Scientist: The target is a DUF4833 domain-containing protein from Cyanophyceae.

Target sequence: MLKSIPGGKKKLLKFSFIGSVITLLLLPTTYSYAFKPNSIFFVTKSDNRNQVHYGVQTNPDCSLKPSSPAYPYWKLANGKLEGLLSIEVPIFGIANQTVSGNEVVLEINGFRGRGISKPIVIQAAKSEGQDCQISAFAEINGETNRLLQVHIDWTRFLFGGTVHSITFYGTNNKQEKIVCKANCSL

Starting minibinder: MPSEIERLFEALAEALKDPDFSIEEFIRSQGRDPEDEAGRFLSAIIDALESGEAPPDKHQNLLMSLTDEERAALRHVEEAYDAAVAEAARRARR

Folding the sequences together gives this model.
Amino acid sequence: MLKSIPGGKKKLLKFSFIGSVITLLLLPTTYSYAFKPNSIFFVTKSDNRNQVHYGVQTNPDCSLKPSSPAYPYWKLANGKLEGLLSIEVPIFGIANQTVSGNEVVLEINGFRGRGISKPIVIQAAKSEGQDCQISAFAEINGETNRLLQVHIDWTRFLFGGTVHSITFYGTNNKQEKIVCKANCSL
Amino acid sequence: MPSEIERLFEALAEALKDPDFSIEEFIRSQGRDPEDEAGRFLSAIIDALESGEAPPDKHQNLLMSLTDEERAALRHVEEAYDAAVAEAARRARR
Repeated sequence: MLKSIPGGKKKLLKFSFIGSVITLLLLPTTYSYAFKPNSIFFVTKSDNRNQVHYGVQTNPDCSLKPSSPAYPYWKLANGKLEGLLSIEVPIFGIANQTVSGNEVVLEINGFRGRGISKPIVIQAAKSEGQDCQISAFAEINGETNRLLQVHIDWTRFLFGGTVHSITFYGTNNKQEKIVCKANCSL
Repeated sequence: MPSEIERLFEALAEALKDPDFSIEEFIRSQGRDPEDEAGRFLSAIIDALESGEAPPDKHQNLLMSLTDEERAALRHVEEAYDAAVAEAARRARR
């Protein structure tokens, strides 16, 4: 859960335990997946080949898990799969997951923070005699399309970077490019 | 050769083991000014870990683009930070 605000001032930071979580029963956040993760859509970037993939958990009958069924994970350039680091959750994590019937509606944290409103709908359905069909959908140029990939074009500096555009790719060569004038305003 | 970001993250993870850790003193120990770009970046990382909120956009942009080695080093920073918080909690109970 994101907390609002701190004021951005540079202060001497010391470890302060005041007001911190008092009982820390922490489990390692890095686990071998008990299931093979699926990839419904993914995010690519212009600077390297590491990708963030988004999957969804279903029951054997293809219905969605009722709580937070969608999940992000890294697919690194070397093929290794890893969970997000906690500092990466506000960037690539999922802000909200609204489950209704056979679909979940979600938004990616980092897009909302840049003023990009792109709800993504993941639908799971099973036809008789078929495996689960799971697809993501988003509005691309005013029309709902199956979402395949999001590409972030940006320039890395030594201690920072600038996002120039974010492009949403759908089926049938549909795409929408959002050009950022000032890091896609927040 | 490790990148500068990877090197700084590994050094930061080691420094976080000290219960007297100070981000400003760490930045200076790396030959850097707390007010320059490196200092601001390292401070923003610690602030984000403490608050659970996204760092400023330019630092978010870098975090989106880390190499595998840089991400591994950042994982060490998060592990060290979590361990430091747990140790501070134990000391507060005494």

Colleague: All structures and binding outcomes here are computational predictions, with no assay behind them.

Scientist: What happens with binder mutations E53→T in a loop and A88→M in helix 5?

Colleague: Predicted binding is about the same, so the starting design remains the incumbent. The pose shifts, but position 53 only grazes target P90 either way, and neither residue at 88 finds a steady partner.

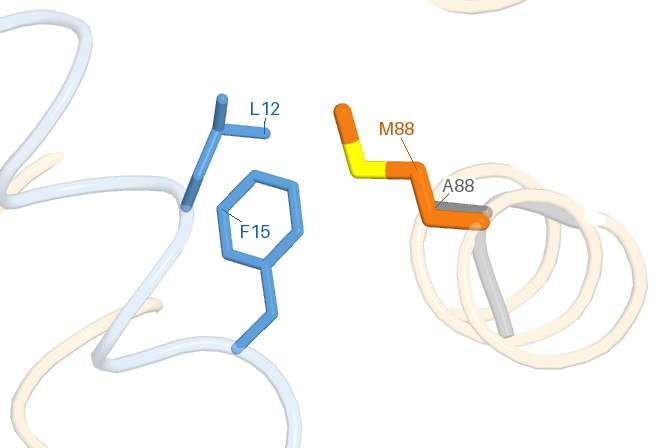
A88→M near target L12 and F15, with the old side chain gray, the new one orange and target residues blue. The close-ups each come from a single predicted structure, whose polar contacts are dashed; a bond that most other predictions lack is treated as absent in the text.

Scientist: And S43→D in helix 3, A54→V in a loop and A88→I?

Colleague: They are predicted to be harmless, but aren't kept. D43 gains a salt bridge to target K10, I88 meets target F15, and V54 still rests on target P90. Losses may offset the gains: binder L49 leaves target I87, and binder H59 loses its hydrogen bond to the target's F159 backbone.

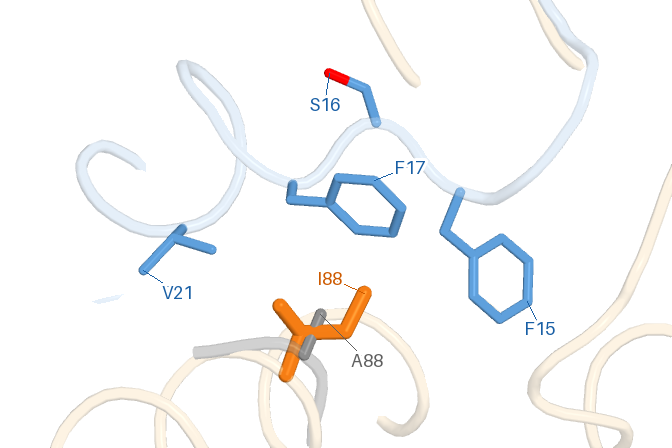
A88→I with target F15, S16, F17 and V21.

Scientist: What about R32→Y in a loop with M64→I in helix 4?

Colleague: This variant ranks higher and becomes the incumbent. Y32 lies against target F159, as arginine did. I64 keeps target I91 and F92 and adds K45, though binder R71 leaves target L85. A stiffer, branched side chain may suit this largely hydrophobic patch, but either mutation could be responsible.

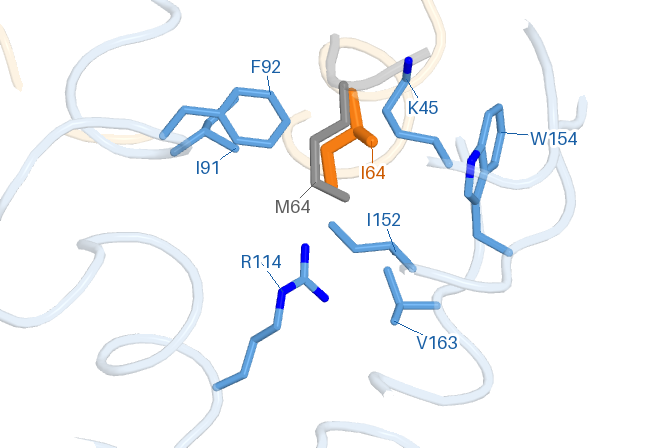
M64→I among target K45, I91, F92 and W154.

Scientist: How do L8→I in helix 1, A38→P in helix 3 and R71→K in helix 5 fare?

Colleague: Predicted binding is weaker. Positions 8 and 38 still touch target F159. R71 paired with both target E82 and E88, while lysine keeps only E88, plus the packing on target W74. Its smaller charged group may not span both acids, and proline may also strain helix 3.

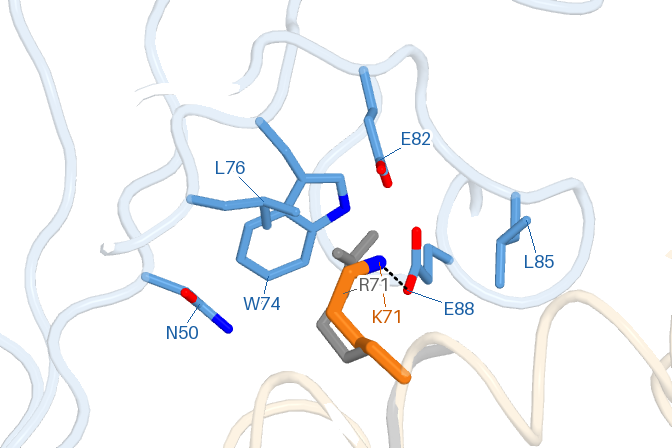
R71→K with target W74, E82, L85 and E88.

Scientist: Suppose A48→I in helix 3 comes with R75→F in helix 5.

Colleague: The calculation strongly disfavors that pair. Position 48 still meets target I87 and position 75 target L85, but phenylalanine cannot keep arginine's salt bridge to target E82. That loss, or extra bulk at 48, may outweigh the contacts gained elsewhere.

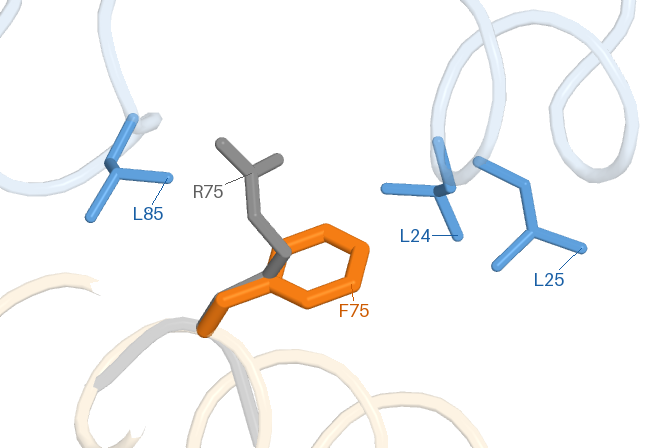
R75→F beside target L24, L25 and L85.

Scientist: And R71→Y alone?

Colleague: It ranks far lower. Tyrosine lies against target W74, E82, L85 and E88 and hydrogen-bonds to the G83 backbone, but arginine's salt bridges to E82 and E88 are gone. Together with the lysine variant, this suggests that the acidic patch needs arginine's broad positive group more than extra packing.

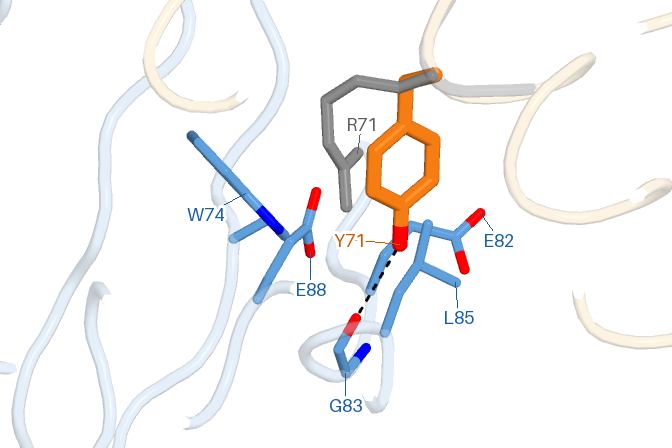
R71→Y with target W74, E82, G83, L85 and E88.

Scientist: What of E37→D in helix 3 and L62→K in helix 4?

Colleague: They are computed to be unfavorable. Position 37 sits more firmly on target F159. L62 lay against target R156, F159 and G160; lysine adds a hydrogen bond to the target's F157 backbone but brings positive charge near R156. Repulsion is a plausible cause, and binder N61 also loses its hydrogen bond to target R114.

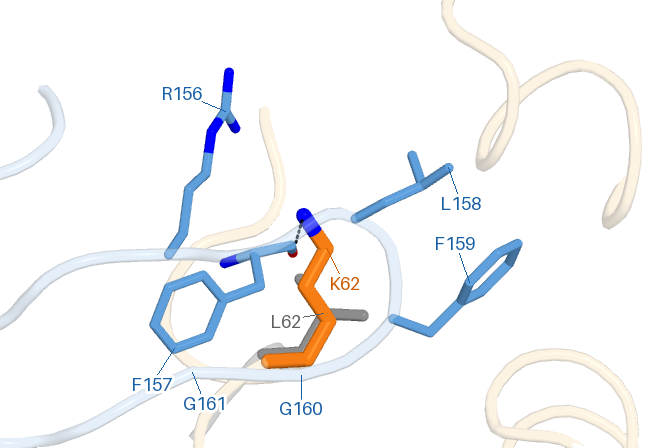
L62→K beside target residues R156 through G161.

Scientist: And its helix 4 neighbor, L63→H?

Colleague: That is predicted to be harmful. Leucine nestles against target I87 and I91, whereas the more polar histidine holds no steady contact. Binder K58 and N61 also lose hydrogen bonds to target G161 and R114, respectively, so the leucine probably helps seat the helix.

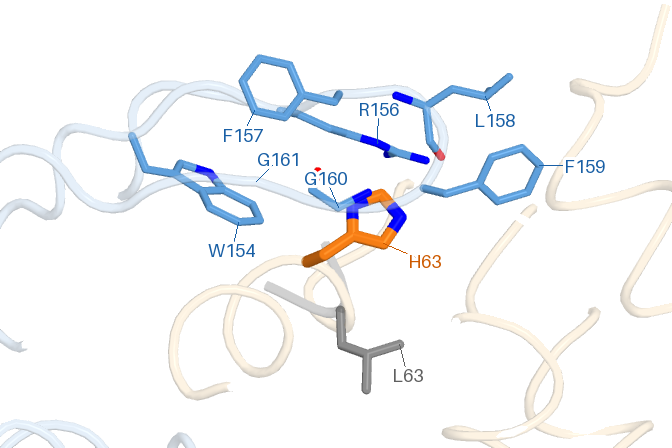
L63→H with target W154 and R156 through G161.

Scientist: How about N61→D in helix 4, with D68→S and E78→R in helix 5?

Colleague: The variant ranks lower. D61 turns a hydrogen bond with target R114 into a salt bridge, but S68 only brushes target N50 and L76, which aspartate engaged. R78 gives up glutamate's hydrogen bonds to target S86 and I87. An acid likely suits the backbone amides at the start of that target helix, though no mutation is isolated here.

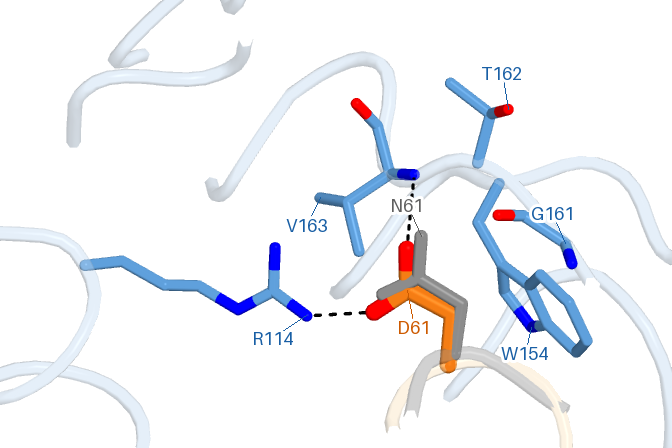
N61→D with target R114, W154, G161 and V163.

Scientist: What do E50→A and S51→T in helix 3 do alongside D57→L in helix 4?

Colleague: Predicted binding is stronger, and all three enter the incumbent. Positions 50 and 51 have no steady partner before or after. D57 hardly reached target N183, while leucine leans on target R114 and L186. That packing may help, but the credit can't be divided. Binder K58 and H59 meanwhile lose their hydrogen bonds to the target backbone.

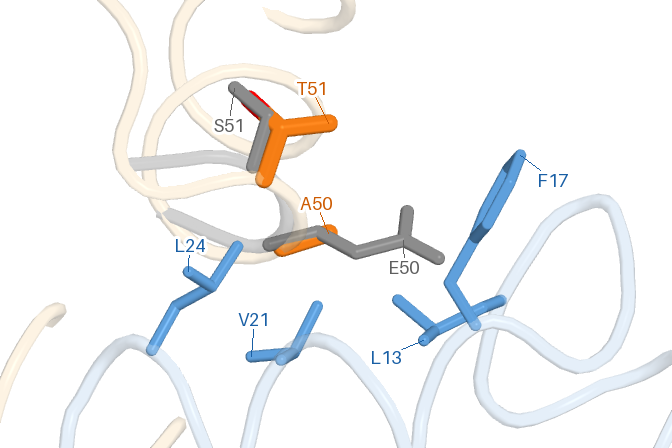
E50→A and S51→T with target L13, F17, V21 and L24.

Scientist: And S65→G, in the loop after helix 4?

Colleague: The calculation favors it, so it is carried forward. Serine touched target W154 and made a backbone hydrogen bond to R156; glycine's backbone bonds to target N48 instead. Binder K58 and H59 regain their hydrogen bonds and N61 adds one to target W154, although some packing on target L186 and I91 goes. Glycine's flexibility may let the helix settle better.

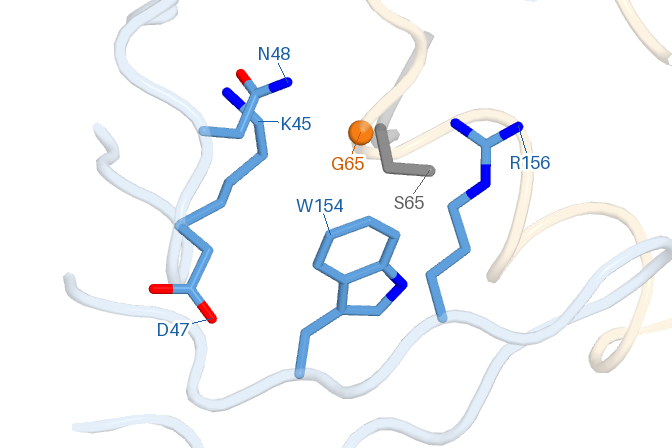
S65→G among target K45, D47, N48, W154 and R156.

Scientist: What does F41→Y in helix 3 do?

Colleague: The ranking hardly moves, and F41 stays. Either ring rests on target F159, so the hydroxyl seems to add little. The hydrogen bonds from binder K58 and H59 disappear without evident cost.

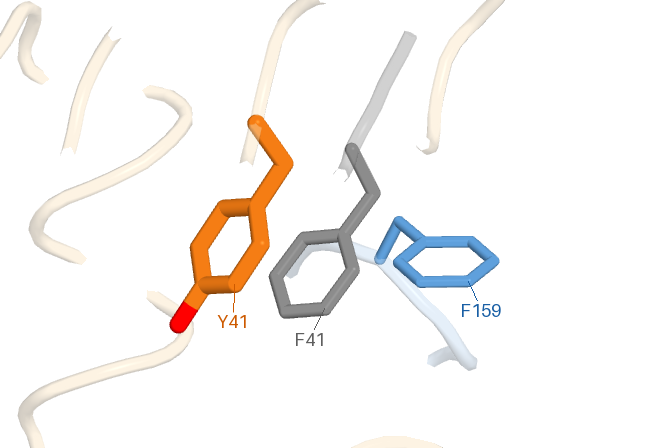
F41→Y beside target F159.

Scientist: Take I5→F in helix 1, with K58→M and I64→R in helix 4.

Colleague: Predicted binding is much weaker. F5 extends its reach from target F159 to R156 and L158, and M58 trades a backbone bond with target G161 for packing on G160. I64 sat against target K45, F92 and W154; arginine meets I91 and F92 but lies near target R114. A charge in that greasy patch, beside a like charge, is a likely liability.

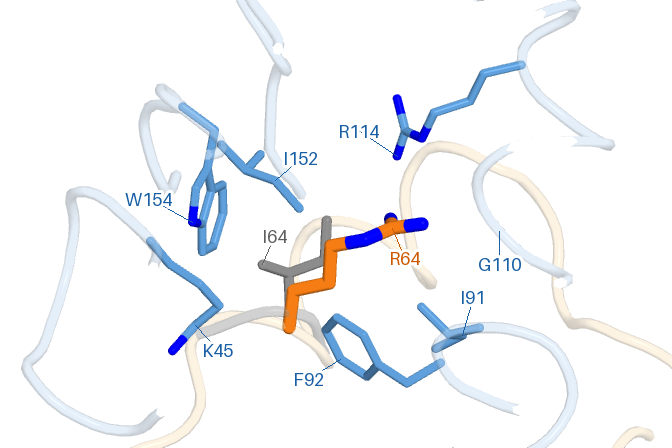
I64→R among target K45, I91, F92, R114 and W154.

Scientist: What about D68→G, L74→A and R75→P, all in helix 5?

Colleague: They rank far lower, and no reliable pose emerges to read contacts from. In the incumbent, D68 bonds to target N50, L74 covers target L85 and I87, and R75 pairs with target E82. Removing those side chains while adding glycine and proline could undermine both interface and helix.

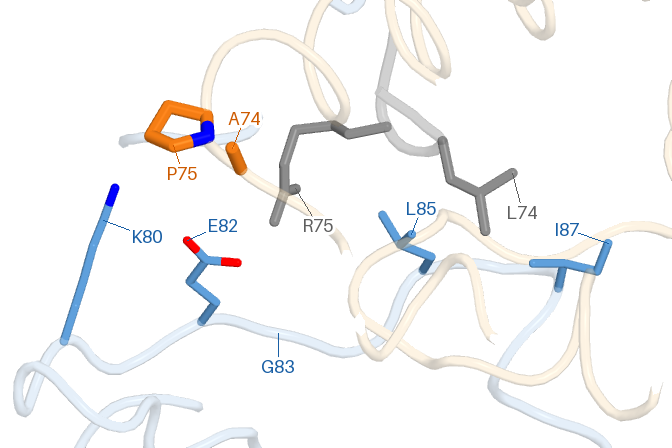
L74→A and R75→P laid onto the incumbent's pose, with target E82, L85 and I87.

Scientist: And A50→E, K58→E and D68→S, in helices 3, 4 and 5?

Colleague: They are computed to be about neutral, leaving the incumbent unchanged. E50 loses only a faint touch on target F17. E58 drops the backbone bond to target G161, which again looks dispensable. S68 this time preserves the hydrogen bond to target N50, suggesting that a small polar residue can suffice.

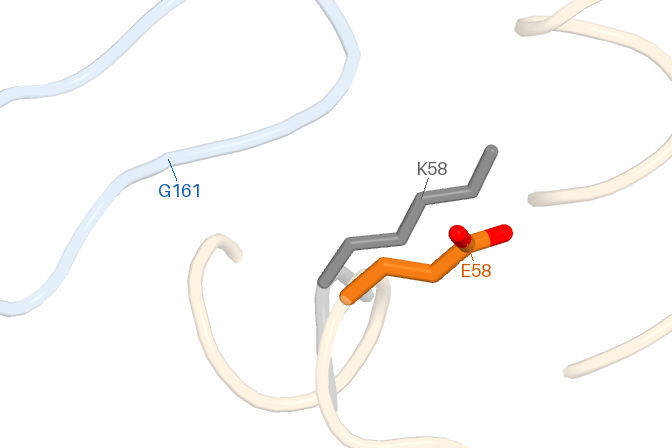
K58→E beside target G161.

Scientist: How do A38→I and T51→K in helix 3 fare with E70→Q in helix 5?

Colleague: They are predicted to be very harmful. I38 stays on target F159, but binder F41 comes off it, perhaps through crowding. K51 loses a glancing contact with target F17. Neutral Q70 scarcely reaches target R156, forfeiting glutamate's salt bridge. Either crowding or the lost charge pair could explain the drop.

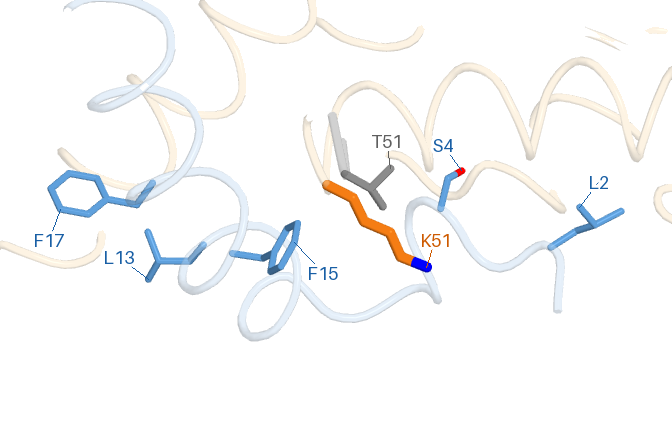
T51→K with target L13, F15 and F17.

Scientist: Which design is best overall?

Colleague: The incumbent carrying R32→Y, E50→A, S51→T, D57→L, M64→I and S65→G. It ranks far above the start, with a confidently predicted interface.

Its sequence: MPSEIERLFEALAEALKDPDFSIEEFIRSQGYDPEDEAGRFLSAIIDALATGEAPPLKHQNLLIGLTDEERAALRHVEEAYDAAVAEAARRARR

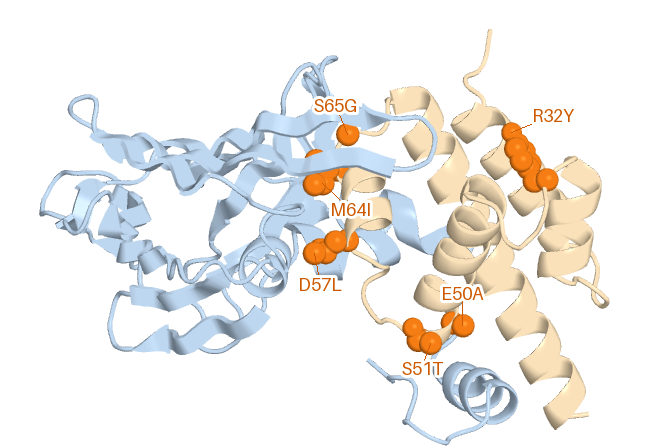
The final complex, with the target pale blue, the binder pale orange and side chains that differ from the start as orange spheres.

Scientist: So what does this target want from a binder?

Colleague: The predictions favor hydrophobic packing bordered by matched charges. Binder I5, L8, Y32, A38, F41 and L62 surround target F159. Aliphatic side chains at binder 45, 63 and 74 cover target I87, while I64 meets target F92 and W154 and L57 leans on target R114. Glycine is preferred to serine at binder 65.

Along binder helix 5, they favor arginines at 71 and 75 facing the target's E82 and E88 patch, glutamate at 70 for target R156, glutamate at 78 for the target's S86 and I87 backbone, and a hydrogen-bonding residue at 68 for target N50.

Single mutations argue most clearly for keeping binder L63, G65 and R71. Combined mutations suggest, less firmly, avoiding positive charge at 62, 64 and 78, bulk at 38, and proline or glycine within the contacting helices.